Design review of a nanobody against a Micrococcales N-acetyltransferase

An arginine stands out on this N-acetyltransferase from Micrococcales, offering a positive charge on a strand beside a largely nonpolar stretch of helices and loops. The binder is a nanobody (VHH), numbered sequentially along its chain, as is the target. Every structure and every effect on binding described here is a computational prediction, not a measurement.

Target sequence, possibly a single domain: MTTADASVRSATADDATTVGQVQALVWQQAYDGVVPPQVHAAFDPRAFAAAWADSLRTPPEGVHRLLVACAGEQVVGFVAIGPSQDPDAGQTTGEVTALGVHPGHRRQGHGSRLVNAAVDILREAGAEHVATWSLVEHEALRGFLTGAGLVPDGAYRDRVISPDGDTAREVRLVAALTDETP

Starting nanobody: QVQLQESGGGLVQAGGSLRLSCAASGHTSRILVIGWFRQAPGKEREFVGAITWFTGSTSYADSVKDRFTISRDNAKNTVYLEMNNLKPEDTAVYYCAAFLLPVPLRPGGQPDLYWGQGTQVTVSS

The predicted pose of the binder on its target:
């Protein structure tokens, strides 16, 4: 396999298992020490795979996509997009709702290819902005997103992360999608 | 959208047993954890135990360990709390809660945590 074998494509239902495996690895690392043990124990590939399989068979209305990054034929990353549901967002704001790259395949351009493909789809669908939410303490992700052109806009939220109602703070990063003029 | 309905509460004498049910409906494929909680009059709600939806891994508060058992009936989307050797201090309203996956392909803005209405358990001496 060479670096020329890297690609991004739309997910199909057959990808749900592998996306679930990647997501479990990513979430287990990202939420270690953040969520309680009973929640962390539930980050299982089968749980994520079942949820993706359901969503891919019965997608909601609007521009919703799951894309996968491939190293050759191996799925090593994913990005999910849809319309923003933030109360302060206009109808032309898209959102990156999930993004993950297999820890063993990072720093090989997969994240950038995923974000670029996500932005292209949102722009073609008429979105004027893209937004995403990141944990306050997740500096590496924020650095990557800033390098991709998304910057904090000052919004924050406290996301529920346990059945007890514990929360973790997220900040929103946004970019204007290019070539849009009034 | 997940809805939860508890049932099976009632009056029982100390040393007795009860089984509570938590029936889940709606988008149950998003459920990550079902937890049981209780709230006695004048006290804060406290954790009782939890079960992971797909793997069935359980955890319990120390005060109920070895007396309470959580299980799931896969066919019925129902979680059970089996309570044995009940004590007067177990008297409370019992709630189930579903903690959901934050992201499949769904509109944002939905709660990650859904509660049932609660069911009363009263243990008399």
């Amino acid at each position: 396999m060479t670096t020329a074998d890297a690609s991004v494509r739309s997910a199909t239902a057959d990808d749900a298992t592998t996306v679930g495996q990647v997501q479990a690895l990513v979430w287990q690392q990202a939420y270690d020490g953040v969520v309680p043990p009973q929640v962390h124990a539930a980050f299982d590939p089968r749980a994520f795979a079942a949820a993706w399989a359901d969503s891919l068979r019965t997608p909601p209305e609007g521009v919703h996509r799951l894309l996968v990054a491939c190293a050759g034929e191996q799925v090593v990353g994913f990005v999910a997009i849809g319309p923003s549901q933030d109360p302060d967002a206009g109808q032309t704001t898209g959102e990156v709702t999930a993004l993950g790259v297999h820890p063993g395949h990072r720093r090989q351009g997969h994240g950038s290819r995923l974000v670029n493909a996500a932005v292209d789809i949102l722009r073609e669908a008429g979105a004027e902005h893209v937004a995403t939410w990141s944990l306050v303490e997740h500096e590496a992700l924020r650095g990557f997103l800033t390098g991709a052109g998304l910057v904090p806009d000052g919004a924050y939220r406290d996301r529920v992360i346990s059945p007890d109602g514990d929360t973790a703070r997220e900040v929103r990063l946004v970019a204007a999608l290019t070539d849009e003029t009034p | 959208q997940v809805q939860l309905q508890e049932s099976g509460g009632g009056l029982v004498q100390a040393g007795g047993s009860l089984r509570l049910s938590c029936a889940a409906s709606g988008h149950t494929s998003r459920i990550l954890v079902i937890g049981w909680f209780r709230q006695a009059p004048g006290k804060e709600r406290e954790f009782v135990g939890a079960i992971t939806w797909f793997t069935g891994s359980t955890s319990y508060a120390d005060s109920v360990k070895d007396r309470f058992t959580i299980s799931r009936d896969n066919a019925k989307n129902t979680v059970y709390l089996e309570m044995n050797n009940l004590k007067p201090e177990d008297t409370a309203v019992y709630y189930c809660a579903a903690f959901l996956l934050p992201v499949p392909l769904r509109p944002g803005g939905q709660p990650d945590l859904y509660w049932g209405q609660g069911t009363q358990v009263t243990v008399s001496s």

That arginine, the target's Arg159, starts out paired with the binder's Asp112. Changes are always to the binder, and the residues they touch are the target's. Each variant is built on and compared with the current lead, initially the starting nanobody.

Note on L32I: predicted binding goes down. Leu32 in CDR1 rests on the target's Ala42 and Phe43, whereas the variant cannot be placed reliably. Isoleucine branches closer to the backbone and may fit this spot poorly.

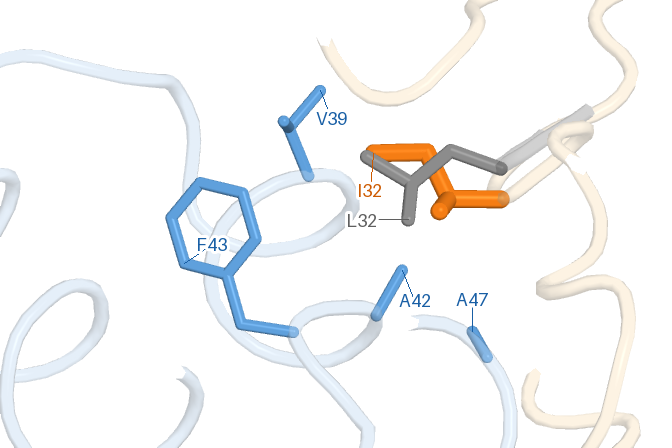
L32I near the target's Ala42 and Phe43, with the old side chain gray, the new one orange and target residues blue. In every panel, a dashed line is a polar contact in that particular model; the text follows the consensus of the predictions, so the two can differ.

With L32Y/A50L/F54Y/L105G, the nanobody is modelled as a far looser binder, with no dependable pose. Besides replacing Leu32, this alters CDR2 where it meets the target's Gln38, Ala47 and Ala50. It also strips CDR3 of Leu105, which packs against Trp52 and Ser55. That lost packing is a plausible cause, but no change is isolated.

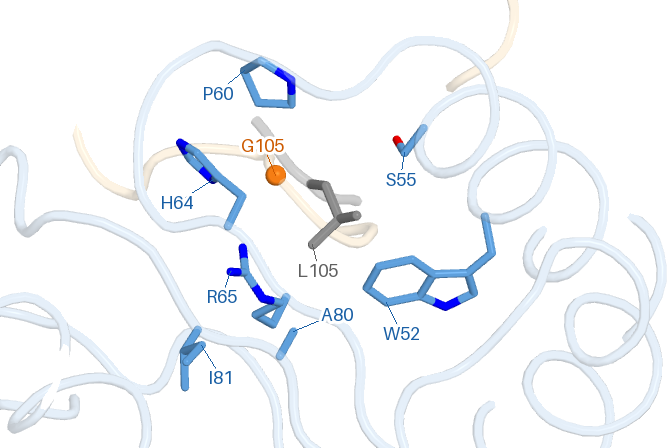
L105G laid onto the earlier pose, near the target's Trp52, Ser55 and Pro60.

G108S is expected to improve binding. Glycine and serine both merely graze the target's Gln85, so the contacts do not explain the gain; serine may steady CDR3. This variant becomes the current lead.

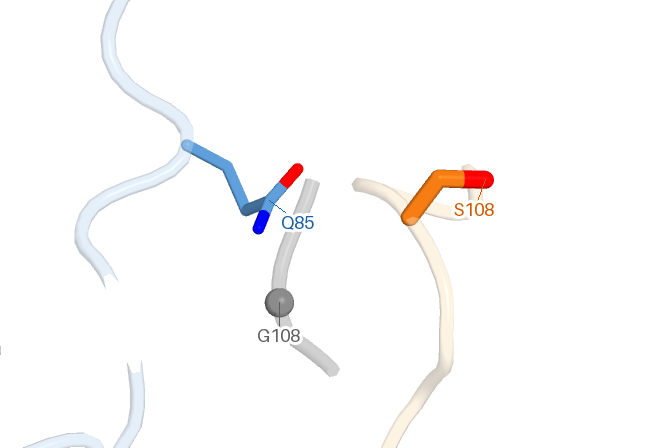
G108S beside the target's Gln85, with the old binder laid onto the new pose.

Note on F54Y: predicted binding stays put. The CDR2 ring still lies against the target's Arg46 and Ala47, though it leaves Ala50. The added hydroxyl seems tolerated, but the change is not kept.

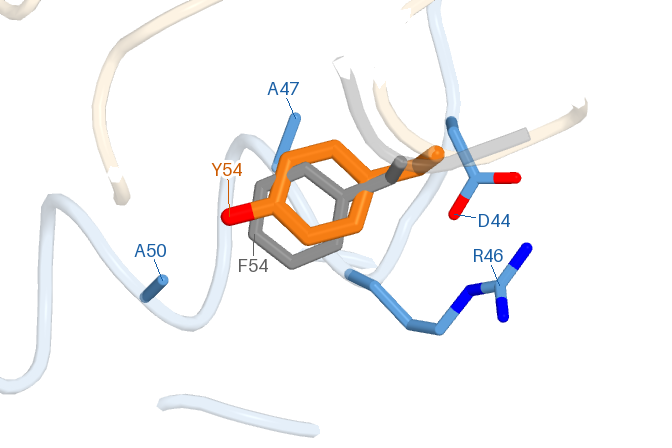
F54Y beside the target's Arg46, Ala47 and Ala50.

F99S/D112Y gives a much looser binder in the model, and its position on the target is uncertain. Phe99 in CDR3 covers the target's Val39 and the run from Val160 to Pro163, a surface that serine is too small to span. Tyrosine also removes the charge facing Arg159, so either change may contribute.

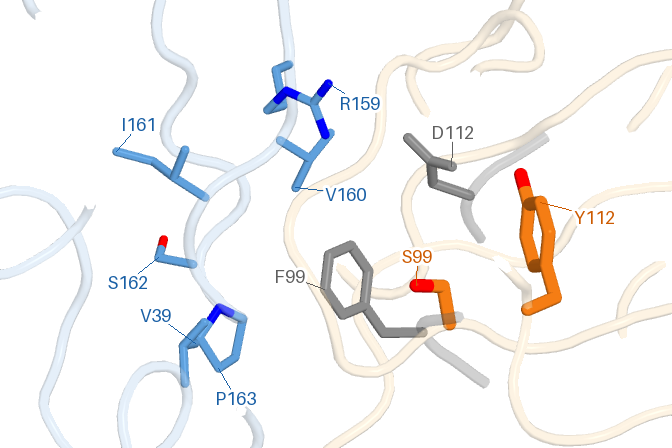
F99S/D112Y near the target's Val39 and Arg159 through Pro163.

V103F/P107I/G109H/D112F is expected to weaken binding, and no convincing pose emerges. In the current lead, Val103 and Pro107 have no stable partner, Gly109 brushes the target's Gln85, and Asp112 pairs with Arg159. Added bulk in CDR3 or the lost charge could be responsible.

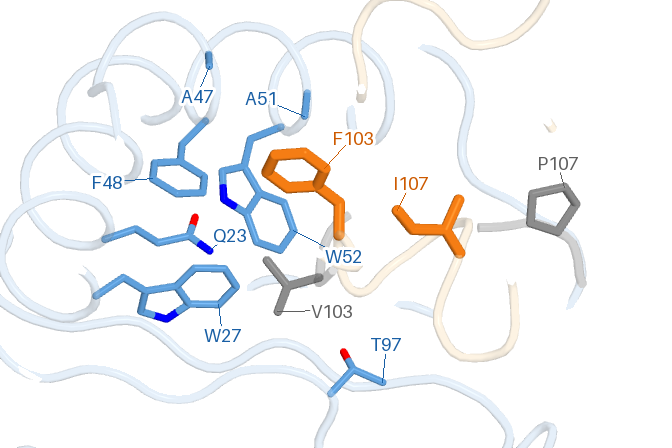
V103F and P107I, with the target's Trp27, Phe48 and Trp52.

Note on P107L: predicted binding drops. Neither residue holds a lasting contact. Elsewhere, the binder's framework Phe47 reaches the target's Asp164, while Leu113 loses Val160. Proline's rigidity may help shape CDR3.

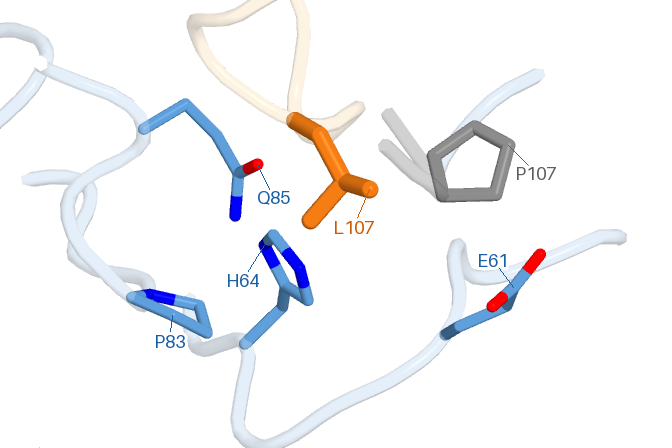
P107L near the target's His64 and Gln85, with the old binder laid onto the new pose.

For V33P/F54H, the prediction is a far looser binder that settles into no clear pose. Val33 in CDR1 had touched the target's Pro163, and Phe54 had covered Arg46, Ala47 and Ala50. Proline may distort the backbone, and histidine offers a smaller, more polar ring; their effects cannot be separated.

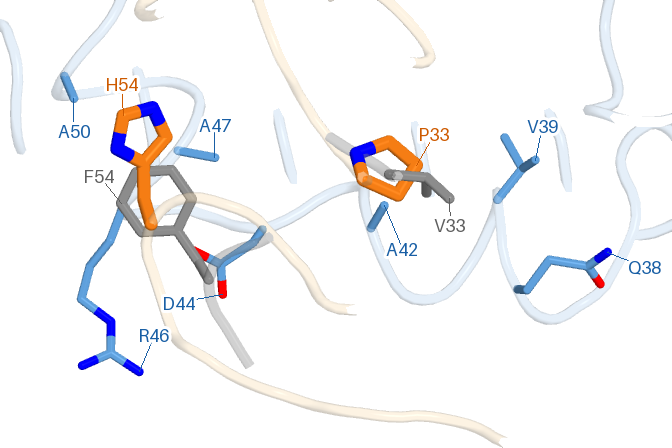
V33P/F54H near the target's Val39, Ala42, Arg46 and Ala47.

V103L is expected to leave binding as is. The longer side chain reaches the target's Ala51, where valine had no settled contact, but this brings no clear benefit and the current lead stands.

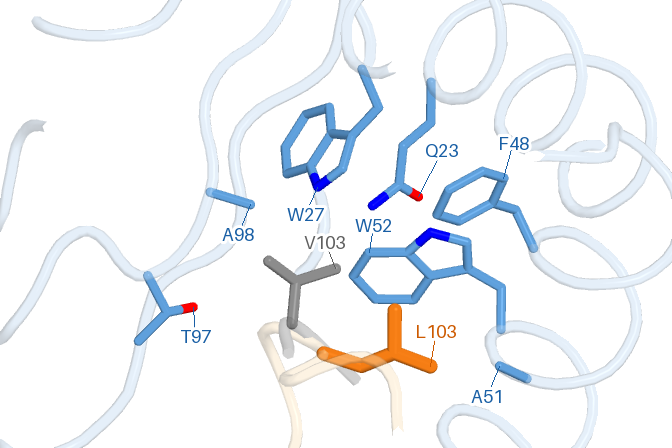
V103L among the target's Trp27, Phe48, Ala51 and Trp52.

Note on R106T/D112E: predicted binding holds level. Threonine gives up Arg106's faint contacts with the target's Pro60, His64 and Gln85. Glutamate keeps the negative charge but only skims Arg159 and Val160, suggesting that the salt bridge itself is dispensable here. Neither change is kept.

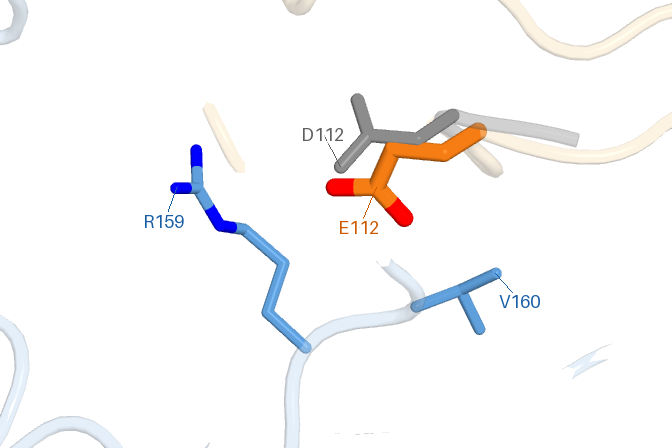
D112E beside the target's Arg159 and Val160.

V33I/P104G yields a tighter predicted binder. Ile33 keeps the target's Pro163 and extends to Gln38, Val39 and Ala42, while Gly104 lightly touches Ala51 and Ser55 as well as Trp52. The binder's Ser29 now meets Asp54, Ser59 hydrogen bonds to Gln38, and Leu101 reaches Ala47. Fuller nonpolar packing and a more flexible CDR3 could both help, and the pair enters the current lead.

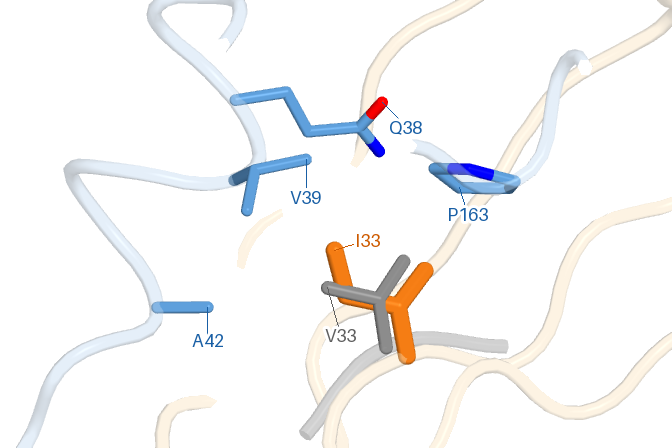
V33I among the target's Gln38, Val39, Ala42 and Pro163.

L101P is expected to weaken binding. Leucine in CDR3 packs against the target's Ala47 and Phe48, whereas proline only brushes Arg159. In this setting, the vacated nonpolar patch probably accounts for the loss.

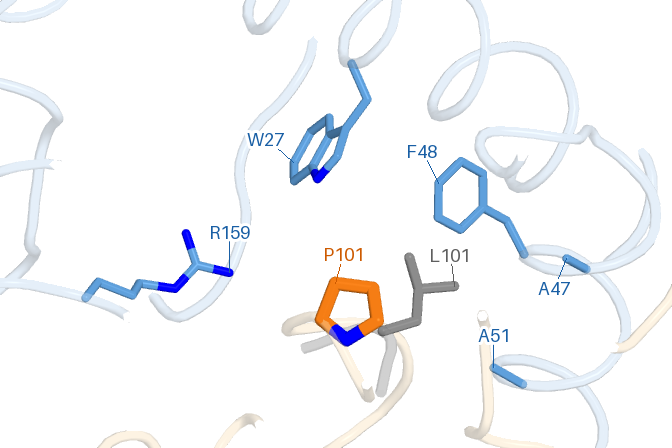
L101P with the target's Trp27, Ala47, Phe48 and Arg159.

Note on S29I/G104L: predicted binding falls. Ile29 in CDR1 touches the target's Ala50 and Asp54 but cannot make serine's hydrogen bond to the latter. Leu104 gains packing on Trp52, yet the binder's residues 101 to 103 lose Ala47, Trp27 and Phe48. Pro102 adds a backbone hydrogen bond to Arg159, but the binder's Arg106 also approaches that like charge. The new contacts apparently fail to offset the losses.

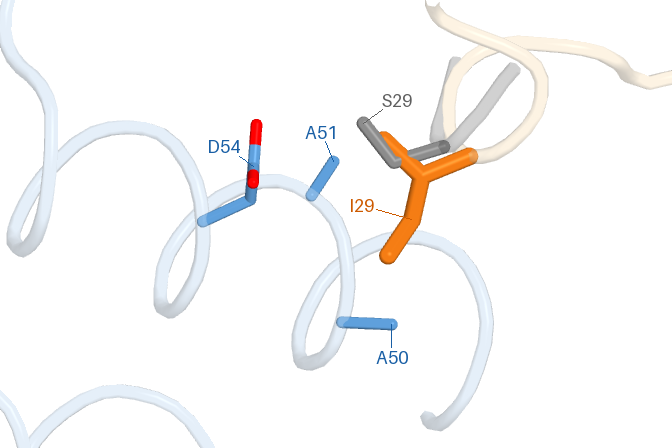
S29I near the target's Ala50, Ala51 and Asp54.

The S29D/S108L variant is computed to bind far more loosely. Asp29 replaces a hydrogen bond to the target's Asp54 with a neighboring negative charge, while Leu108, like serine, only grazes Gln85, Glu95 and Arg157. Packing on Arg46, Ala47 and Trp27 also lapses, although Asp112 gains Val160. Repulsion is the likeliest explanation, but it is not tested alone.

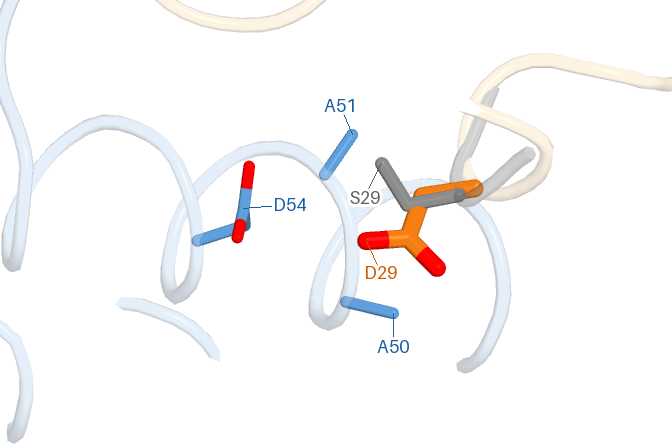
S29D near the target's Ala50, Ala51 and Asp54.

R30G is expected to leave binding unchanged. Arg30 in CDR1 makes only glancing contact with the target's Ala51, as does glycine, so the side chain seems to contribute little in this pose. The binder's Leu32 and Leu101 lose some packing without evident cost. Arginine stays.

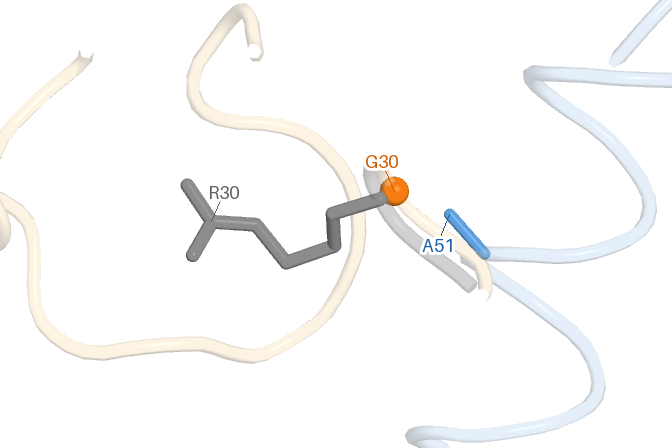
R30G beside the target's Ala51.

Note on L32F/F54Y/L101P/G109N: predicted binding goes up sharply. Phe32 keeps the target's Ala42 and Phe43 and extends to Ala47 and Phe48, the patch Leu101 had covered, while Pro101 turns to Trp27. Tyr54 stays on Ala47 and Ala50 and makes a backbone hydrogen bond with Arg46. Asn109 packs against Gln85, where glycine had no lasting contact. In CDR1, His27 and Arg30 take over the target's Asp54 from Ser29, through a hydrogen bond and a salt bridge respectively.

Alone, F54Y was neutral and L101P unfavorable in the predictions. Phe32 may make proline acceptable by filling the space leucine leaves, though no single change can be credited. The whole set carries forward as the current lead.

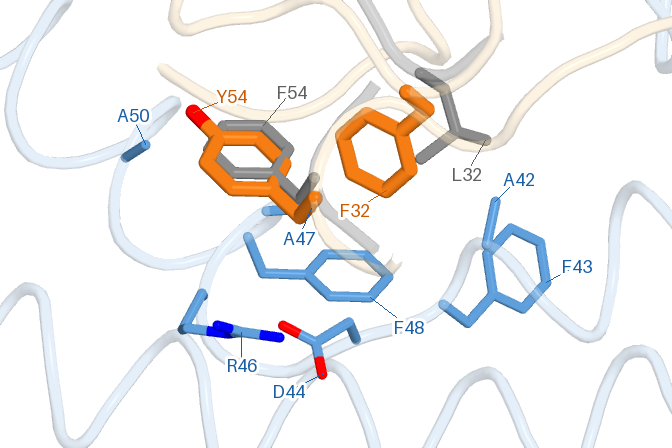
L32F and F54Y against the target's Ala42, Phe43, Arg46, Ala47 and Phe48.

R30G/N109G makes a looser binder in the model. Arg30 now lies along the target's Ala51, Asp54 and Ser55 and forms the salt bridge, whereas glycine retains only a light touch on Ala51. Gly109 also lets go of Gln85, and the binder's Ser29 picks up Ala50. R30G plausibly matters here because the arginine has acquired a partner, though position 109 may share the blame.

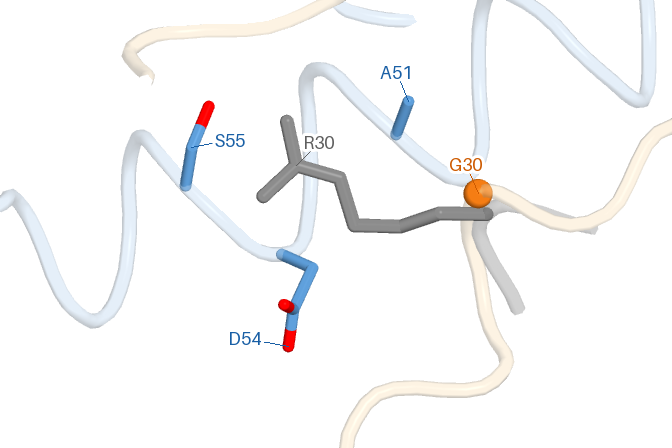
R30G near the target's Ala51, Asp54 and Ser55.

R30N is expected to weaken binding. Asparagine still packs on the target's Ala51 but loses Asp54 and Ser55. This isolated change suggests that arginine's reach and charge matter in this pose.

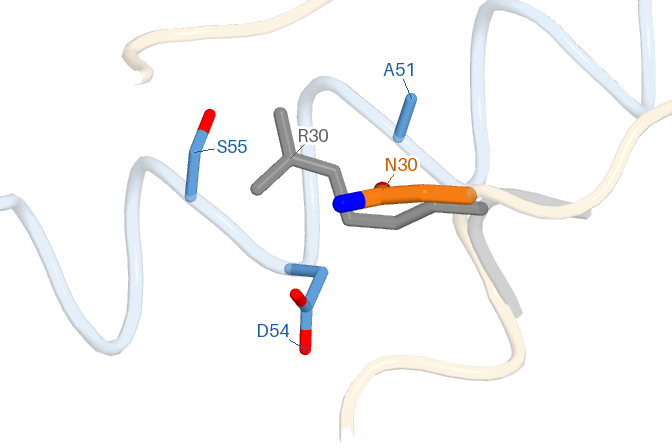
R30N near the target's Ala51, Asp54 and Ser55.

The best design overall carries L32F/V33I/F54Y/L101P/P104G/S108-forming G108S/G109N, with a confidently modelled interface and far better predicted binding than the start.

Final nanobody: QVQLQESGGGLVQAGGSLRLSCAASGHTSRIFIIGWFRQAPGKEREFVGAITWYTGSTSYADSVKDRFTISRDNAKNTVYLEMNNLKPEDTAVYYCAAFLPPVGLRPSNQPDLYWGQGTQVTVSS

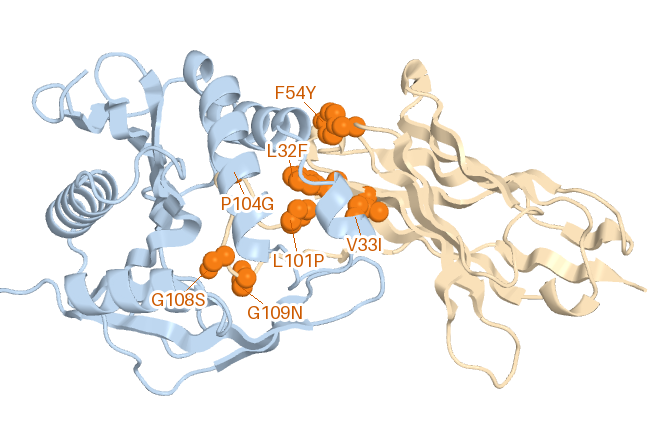
The whole final complex, with the target pale blue, the binder pale orange and side chains that differ from the start as orange spheres.

The predictions favor broad nonpolar coverage of this target. That means an aromatic ring at binder position 32 over the target's Ala42, Phe43, Ala47 and Phe48, isoleucine at 33 bridging Val39 and Pro163, and phenylalanine or tyrosine at 54 along the Arg46 helix. In CDR3, Phe99 covers the target's Val160 to Pro163, Pro101 through Val103 meet Trp27, and Leu105 rests on Trp52. The favored loop also has glycine at 104 and proline at 107.

Around this core, the models prefer complementary polar groups: the binder's Arg30 and His27 toward Asp54, Ser108 hydrogen bonding to Glu95, Asn109 against Gln85, and an acidic residue at 112 near Arg159. They argue against a negative charge beside the target's Asp54, isoleucine at binder position 32, and withdrawing Leu101 with nothing to cover its patch. Shrinking Phe99 or Leu105 and crowding CDR3 with large side chains also look risky, although that evidence comes from combined changes.